# How a Nanobody Meets a SnoaL-like Domain Protein

What does a nanobody need in order to hold on to this protein? The target is a SnoaL-like domain protein from Rhodobacterales, and the sequence here may be only one domain of it.

Target sequence: MSFYEKYQRAWDEQDIGALLELYHPDYKRIFHATGKEQGFDELEDIMTRWLMGTQRNQRRCLYENSEIVVEHFIAEFQDNTTEAVLTVHLLKDGLLWRTETGATPLFTKA

The binder is a nanobody of 113 residues, numbered sequentially along the chain.

Starting design: QVQLQESGGGLVQAGGSLRLSCAASGNTSGINVLGWYRQAPGKEREFVAAIYRGGIATYADSVKGRFTISRDNAKNTVYLQMNSLKPEDTAVYYCASPNGQYWGQGTQVTVSS

Modelled complex:
Amino acid sequence: MSFYEKYQRAWDEQDIGALLELYHPDYKRIFHATGKEQGFDELEDIMTRWLMGTQRNQRRCLYENSEIVVEHFIAEFQDNTTEAVLTVHLLKDGLLWRTETGATPLFTKA
Amino acid sequence: QVQLQESGGGLVQAGGSLRLSCAASGNTSGINVLGWYRQAPGKEREFVAAIYRGGIATYADSVKGRFTISRDNAKNTVYLQMNSLKPEDTAVYYCASPNGQYWGQGTQVTVSS
């Protein structure tokens, strides 16, 4: 089972413990629009909020190897807004080490 | 397949406390996070708190320090202890599962001055 498959399975099973085991202790996520960083200590809160309020649809692994995972999905939020999310994960020692994310707001047609 | 039932709402004076309960029944084996949202009249539904089955809890900034979420895994029940209540906390409180898949019917909390 690939890293991407393990990662998605942990999300689908709502297994925060399994998710945390996939992250390097020095993990950082960088939001391109703000330059803001989120670290390992924030992951439990982020994962819990994401599980409660966000649906990830049309998930695709665009590329993966032992050093990098590139994925895309459509995020649907509780307020019915949606974003196309492109994410690059860098791996270190087989664990998520750096994540950079671009998100593009989408308009929903009725 | 899953039912969420809230209880414990009511009328309370500002500064008072209430304890909400959410009992989950049905096929709950795949639900590892439960939480609370609230909706005041004319406002959008907003996140209040959520708890993972391992005990990790997350709170909205507006309730942090005043509300405590806890769970009893043997009873499949989640509790929201609401202390130091303010009139701004007046809303219908909903229990919810991840991604908005299941919602309770809601319980009214009214905080008078």

How does it sit? All three of its loops take part, and so does some framework. In the first loop, the binder's N32 uses its side chain to hydrogen-bond to the backbone of the target's E13 and its own backbone to hydrogen-bond to Q14, while V33 rests against the target's M52. In the second loop, Y52 and I56 touch the target's I16, and T58 lies beside D45, T48 and R49. In the third loop, P98 meets the target's Q14 and M52, and N99 pairs backbone to backbone with L51 and M52. From the framework, Y37 and F47 reach the target's Q78 and R49.

Structures and outcomes alike are computed, not measured: each swap is judged by how a prediction model rates its interface beside that of the parent sequence, the best design so far.

## T58I

Tell me, does the swap T58I, in the second loop, compromise binding? Yes, predicted binding is compromised. In the parent sequence, T58 sits against the target's D45, T48 and R49. With I58 the model settles on no trustworthy placement, so there are no new contacts to read. Isoleucine is larger than threonine, and perhaps there is little room to spare here. T58 stays.

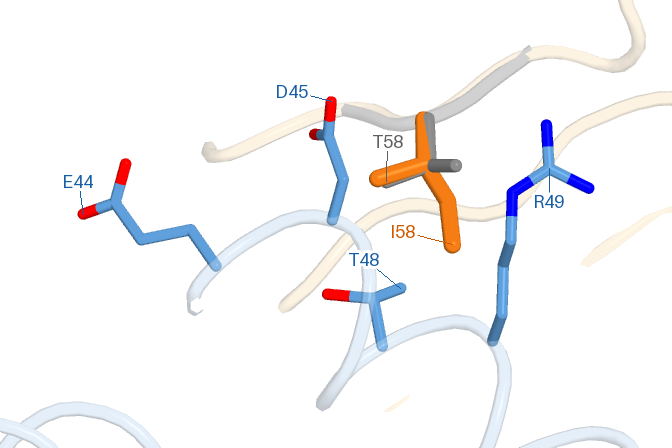
T58I laid onto the earlier design's pose, with the old side chain in gray, the new one in orange and the target's E44, D45, T48 and R49 in blue. In every panel, a dashed line is a polar contact in that particular model; the description keeps to bonds found in a majority of the models.

## N32S

How does binding shift, if at all, with the N32S variant? It is predicted to shift upward, and by a large margin. N32 had reached the backbone of the target's E13 with its side chain. S32 gives that up and hydrogen-bonds to the target's Q14 instead. Around it, the binder's Y52 and R53 side chains gain hydrogen bonds to the backbone of Q14, and Y52 also touches L51. There are losses too: G30's backbone bond to Q14, T58's contact with D45, and N99's backbone pairing with L51. The shorter serine may leave its neighbors more room to approach Q14. S32 joins the parent sequence.

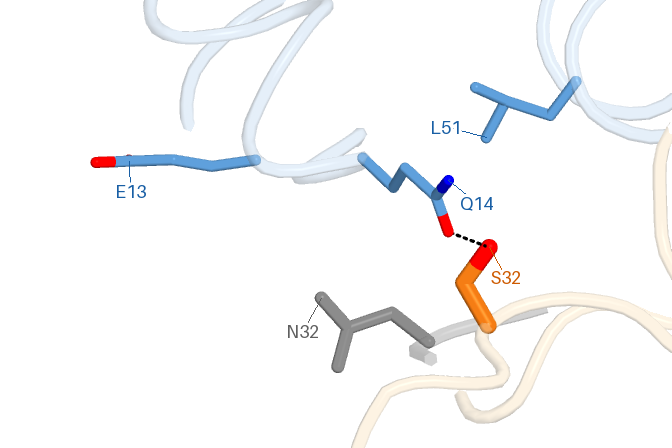
N32S beside the target's E13, Q14 and L51.

## V33L

Can the V33L variant out-bind the parent sequence? No, it is predicted to fall far short. That is a puzzle, because L33 touches the same target residues as V33 did, L51 and M52. Elsewhere the ledger is mixed. The binder's Y52 loses side-chain hydrogen bonds to the backbones of the target's Q14 and I16, while P98 gains contact with Q14 and N99 regains its backbone pairing with L51. The contacts don't explain so large a drop. V33 stays.

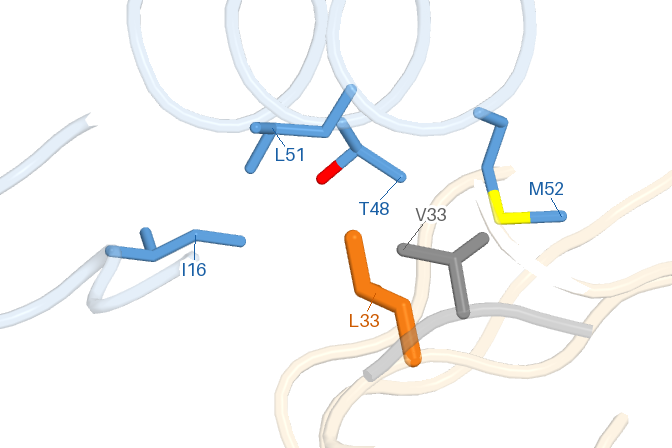
V33L beside the target's I16, T48, L51 and M52.

## G35S

Is the G35S variant better, worse, or the same as the parent sequence for binding the target? Far worse, by prediction. G35 lies at the end of the first loop and only grazes the target's M52, so little direct contact is at stake. Yet with S35 the model finds no placement it trusts. Glycine has no side chain, and even a small one may be too much at this spot. G35 stays.

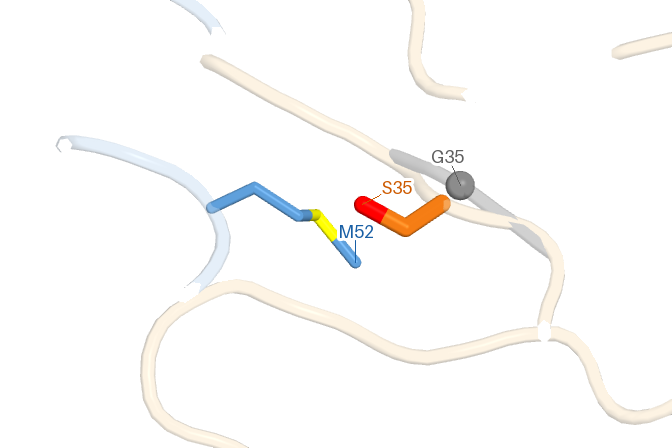
G35S laid onto the earlier design's pose, with the target's M52.

## P98G

Does P98G, in the third loop, compromise binding? Yes, and severely, according to the model. In the parent sequence P98 lightly brushes the target's L51, M52 and Q78. With G98 there is no dependable pose at all. Proline is stiff and glycine is flexible, so the loop may lose a shape it needs. P98 stays.

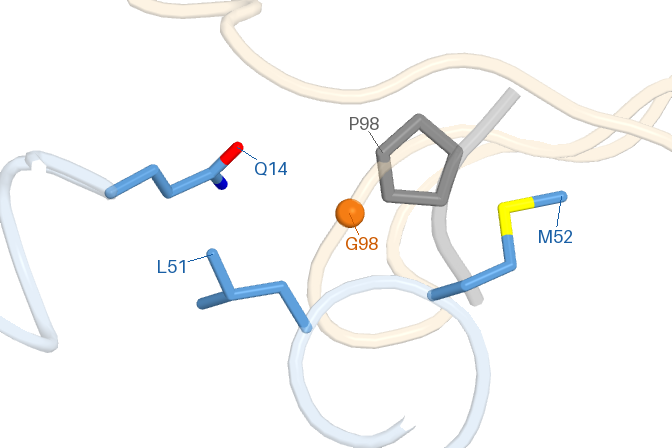
P98G beside the target's Q14, L51 and M52.

## G100V

How does binding shift with the G100V variant, one step from the loop's N99? Sharply downward, the model predicts. G100 has only a faint touch on the target's Q78, and V100 leaves the complex without a reliable pose. What went wrong? The contacts don't say, since there is no believable new interface to compare. G100 stays.

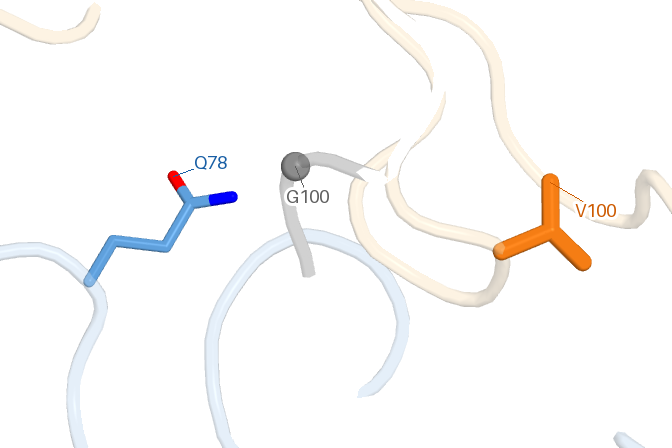
G100V laid onto the earlier design's pose, with the target's Q78.

## S32W and A96Y

Can a variant carrying both S32W and A96Y out-bind the parent sequence? No, it is expected to fall far short. S32 hydrogen-bonds to the target's Q14 and rests against it, while A96, in the third loop, just skims M52. With W32 and Y96 together, no convincing pose emerges. Both swaps put a large aromatic ring where a small side chain had been, which may crowd the interface. Because they came as a pair, neither can be blamed alone. S32 and A96 stay.

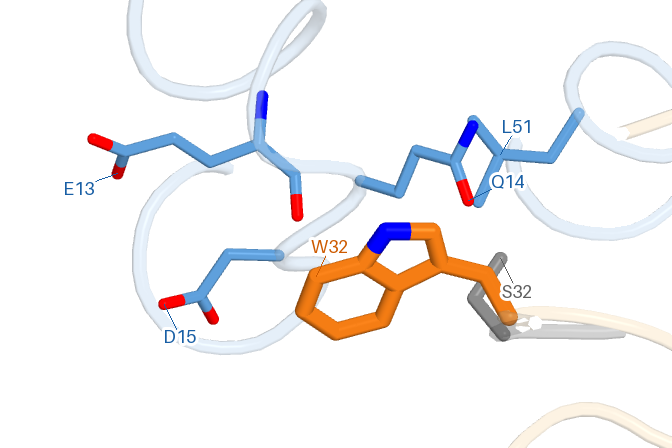
S32W laid onto the earlier design's pose, with the target's E13, Q14, D15 and L51.

## V33L and T58V

Is the variant with V33L and T58V better, worse, or the same? Better, by prediction. L33 still touches the target's L51 and M52, and now it adds T48 and a backbone hydrogen bond to Q14. V58 keeps T48, gives up R49 and touches D45. Nearby, the binder's Y52 trades its hydrogen bonds to the backbones of Q14 and I16 for one to T48.

Didn't V33L fail by itself? It did, so this gain belongs to the pair or to T58V, and no trial tells them apart. Valine is close to threonine in size, which may be why position 58 tolerates it. L33 and V58 both join the parent sequence.

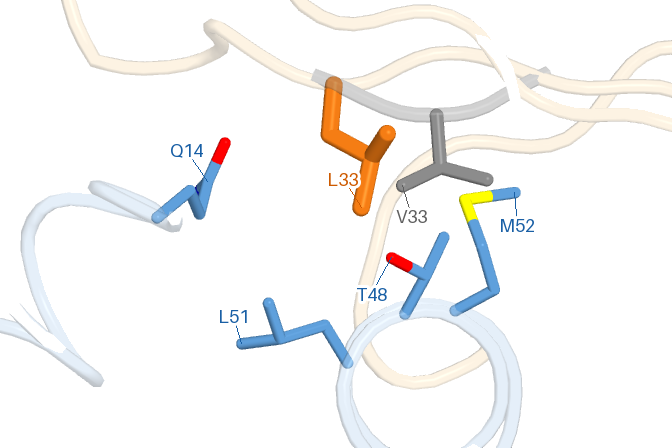
V33L beside the target's Q14, T48, L51 and M52.

## S97V and N99M

Do S97V and N99M, made together in the third loop, compromise binding? Yes, predicted binding is compromised, though not drastically. V97 skims the target's M52 just as S97 did. M99 keeps its backbone pairing with M52 and gains contact with T54 and Q55, but it loses its backbone bonds to L51 and Q55. The backbone links from the binder's G100 to M52 and from S32 to Q14 go as well, while P98 gains M52. The added greasy contact may not repay the lost hydrogen bonds. The pair can't be separated, and S97 and N99 stay.

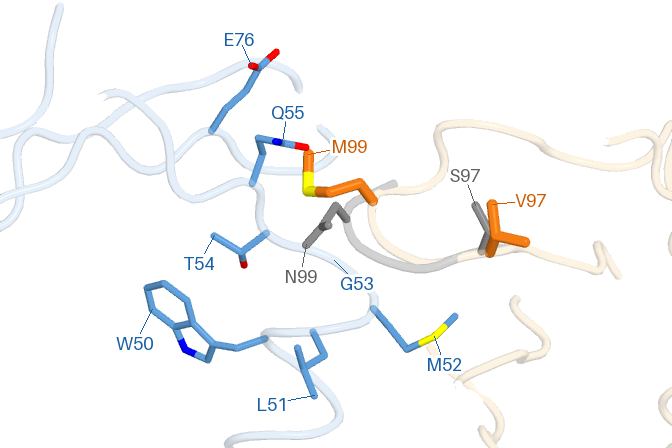
N99M and S97V beside the target's W50, L51, M52, G53, T54, Q55 and E76.

## Y52F

How does binding shift with the Y52F variant? Far downward, the model predicts. This is an unusually clean comparison. F52 touches the same target residues as Y52, namely I16, T48 and L51, and the one recorded loss is the hydrogen bond to T48. Phenylalanine is tyrosine without its hydroxyl group, so that single polar group probably matters a great deal here. Y52 stays.

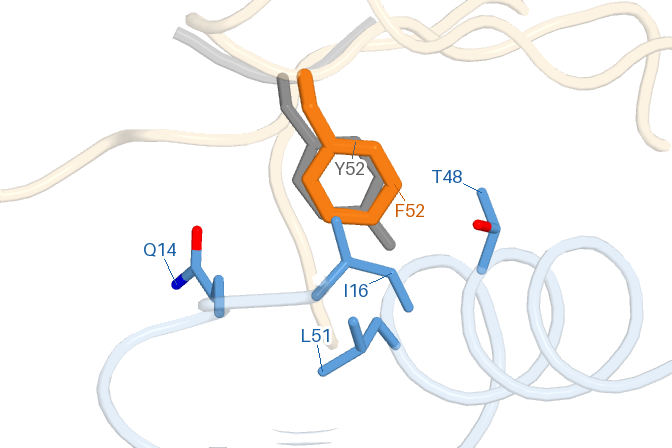
Y52F beside the target's Q14, I16, T48 and L51.

## S32N and G100L

Can the variant with S32N and G100L out-bind the parent sequence? No, it is predicted to fall far short. N32 keeps hydrogen bonds to the target's Q14 but loses S32's side-chain bond to the backbone of E13. L100 leans on Q14, and position 100 loses its backbone pairing with M52. N99 loses its own pairing with M52 too. New contacts from the binder's Y37, F47 and L33 don't make up the difference. The lost backbone pairing in the third loop may be what costs most, but two swaps came together and the blame can't be assigned. S32 and G100 stay.

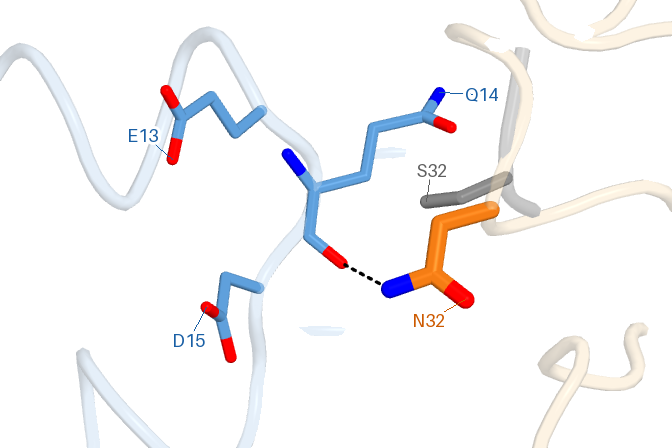
S32N beside the target's E13, Q14 and D15.

## G100M

Is the G100M variant better, worse, or the same as the parent sequence? Better, by prediction. M100 keeps the backbone pairing with the target's M52 and lays a side chain against G53, T54, F77 and Q78, where glycine had nothing to offer. N99's side chain gains hydrogen bonds to the backbones of L51 and T54, and Y59's backbone gains one to R49. The only loss is Y37's bond to Q78. Methionine is long and greasy, which plausibly suits a surface that includes F77. M100 joins the parent sequence.

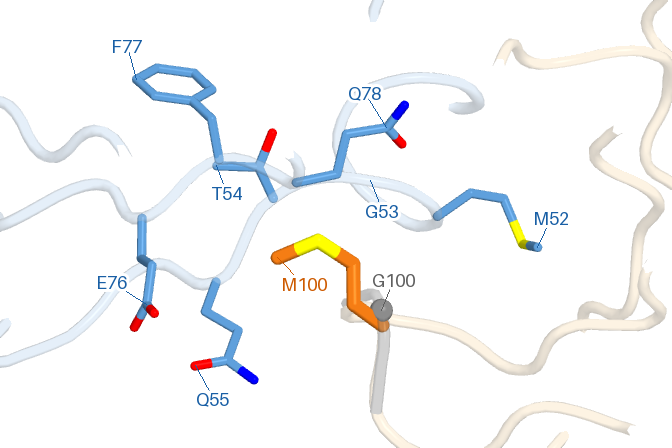
G100M beside the target's M52, G53, T54, Q55, E76, F77 and Q78.

## P98L and N99H

Do P98L and N99H together compromise binding? Yes, severely, in the model's view. P98 had rested on the target's Q14. N99 had been a hub, pairing its backbone with L51 and M52, bonding to Q55, and using its side chain on the backbones of L51 and T54. With L98 and H99 no pose can be relied on. Leucine lacks proline's stiffness and histidine is bulkier than asparagine; either could hurt, and the pair hides which. P98 and N99 stay.

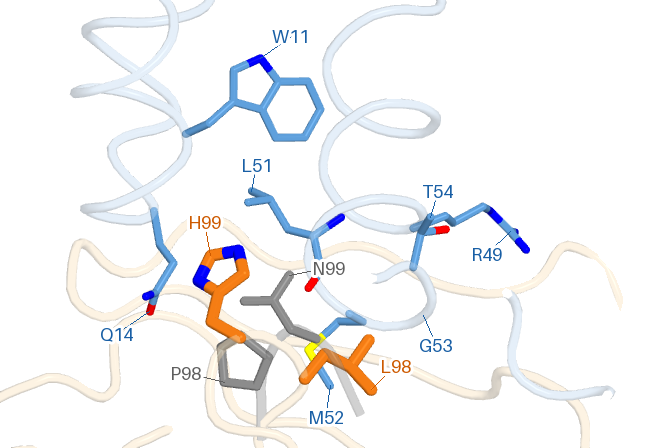
N99H and P98L laid onto the earlier design's pose, with the target's W11, Q14, R49, L51, M52, G53 and T54.

## L33M and G35T

How does binding shift with L33M and G35T? A long way downward, the model predicts. L33 had touched the target's T48, L51 and M52, with a backbone bond to Q14, and G35 had only brushed M52. With M33 and T35 the placement is no longer credible. Threonine adds bulk where glycine has none, a possible cause, but M33 may share the blame. L33 and G35 stay.

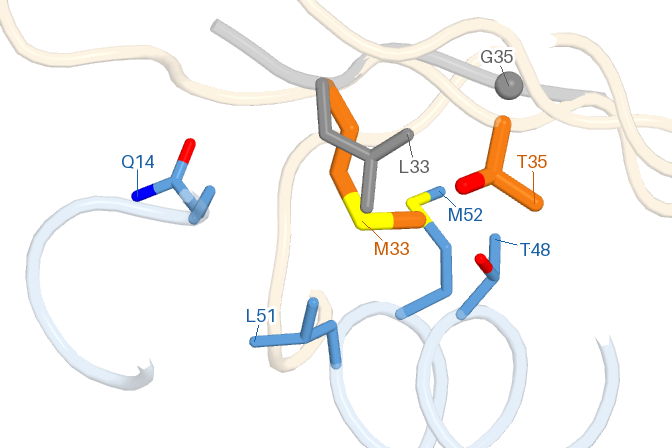
L33M and G35T laid onto the earlier design's pose, with the target's Q14, T48, L51 and M52.

## L33I and N99Y

Can the variant with L33I and N99Y out-bind the parent sequence? No, by prediction it falls far short. The swaps strike two well-connected positions at once: L33 against the target's T48, L51 and M52, and N99 with its hydrogen bonds to L51, M52, T54 and Q55. No dependable pose remains. Tyrosine is much larger than asparagine and may not fit, but nothing here separates its effect from that of I33. L33 and N99 stay.

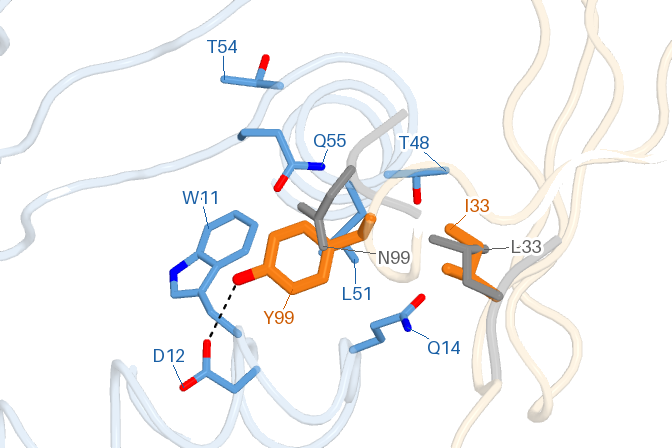
N99Y and L33I beside the target's W11, D12, Q14, T48, L51, T54 and Q55.

## G30A and L33M

Is the variant with G30A and L33M better, worse, or the same? Far worse, by prediction. This time there are contacts to read. A30 loses the backbone hydrogen bond that G30 made to the target's Q14. M33 keeps L51 and M52 but loses T48 and its own backbone bond to Q14. S32's backbone bond to Q14 goes as well, and Y52 loses both I16 and its hydrogen bond to T48. Losing so many polar links around Q14 and T48 likely accounts for much of the drop, whichever swap set it off. G30 and L33 stay.

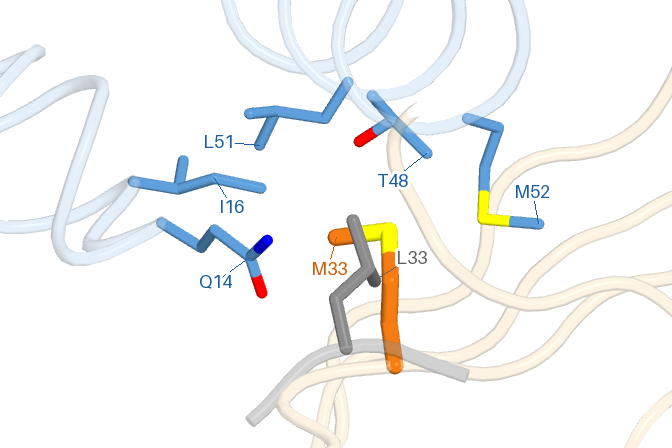
L33M beside the target's Q14, I16, T48, L51 and M52.

## S32N and L34Y

Do S32N and L34Y compromise binding? They don't; the model predicts that they strengthen it. N32, the starting residue at this position, returns with its side-chain hydrogen bond to the backbone of the target's E13, and it keeps the backbone bond to Q14. Y34 merely grazes M52, as L34 did. Y52 gains contact with Q14, while G30 loses its backbone bond there. The regained link to E13 may help, but the contacts say little about Y34, and the credit can't be divided. N32 and Y34 both join the parent sequence.

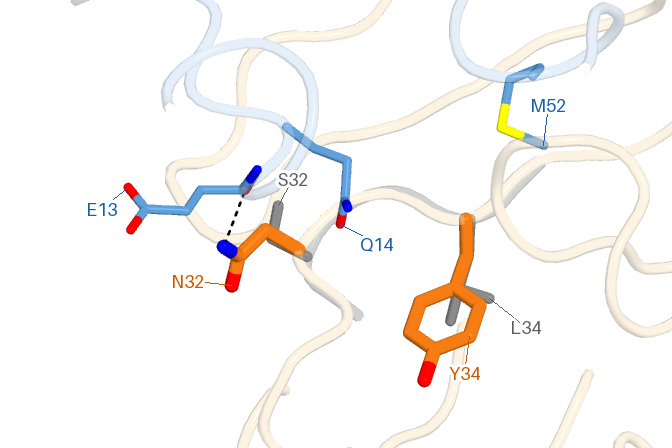
S32N and L34Y beside the target's E13, Q14 and M52.

## G30L and V58L

How does binding shift with G30L and V58L? Downward, the model predicts, by a plain but not drastic margin. L30 scarcely meets the target's Q14, just like G30. L58 keeps D45 and T48 and adds E44, and N32 gains contact with Q14. So contact is gained and the prediction still drops. Leucine is larger than either residue it replaces, and the extra bulk may cost more than it brings. The pair leaves the cause open. G30 and V58 stay.

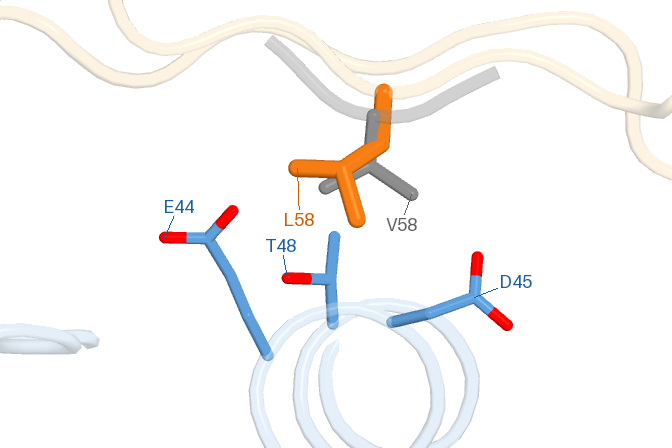
V58L beside the target's E44, D45 and T48.

## The Overall Best Design

Which design stands at the end? The one carrying V33L, L34Y, T58V and G100M relative to the start, with N32 back in its original place. It is predicted to be far better than the starting design, with a confident modelled interface.

Final design: QVQLQESGGGLVQAGGSLRLSCAASGNTSGINLYGWYRQAPGKEREFVAAIYRGGIAVYADSVKGRFTISRDNAKNTVYLQMNSLKPEDTAVYYCASPNMQYWGQGTQVTVSS

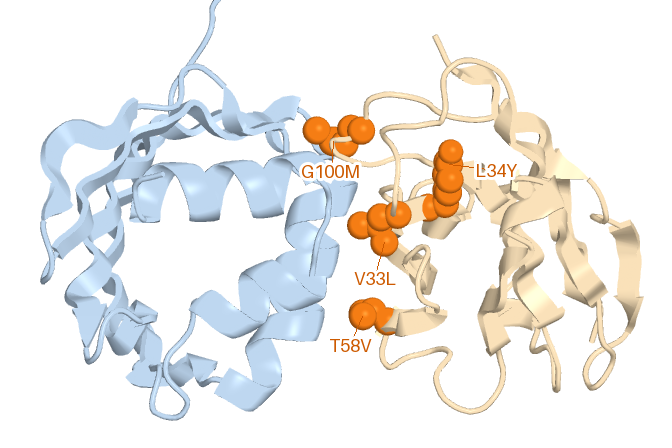
The whole final complex, with the target in pale blue, the binder in pale orange and the side chains that differ from the start as orange spheres.

## What This Target Wants from a Binder

So what do the predictions favor? Begin with position 52, the clearest lesson: keep tyrosine, whose hydroxyl group bonds to the target's T48. Phenylalanine keeps the contacts and still falls far behind.

In the third loop, keep P98 and N99. Glycine at 98 fails alone, and every replacement tried at 99 lowers the prediction, though always beside another swap. At 100, methionine helps by itself, spreading over the target's G53, T54, F77 and Q78. Is any greasy residue good enough there? Apparently not: valine fails alone, in an earlier parent sequence, and leucine fails beside S32N.

In the first loop, position 32 favors a small polar residue that can bond near the target's E13 and Q14. Serine and asparagine each win in one setting, while tryptophan fails in company. Position 33 favors leucine against T48, L51 and M52, but only alongside V58; alone, in the earlier background, it fails. Methionine and isoleucine do poorly there, always with a partner swap. Leave G35 bare, since serine alone is enough to lose the pose. G30 also looks best unchanged, though its swaps never came alone.

At position 58, beside D45 and T48, valine is favored and larger side chains are not: isoleucine fails alone and leucine fails in company.

One loose end remains. The binder's framework E44 lies close to the target's D79, and both are negatively charged. No trial touches it, so whether easing that repulsion would help is an open question.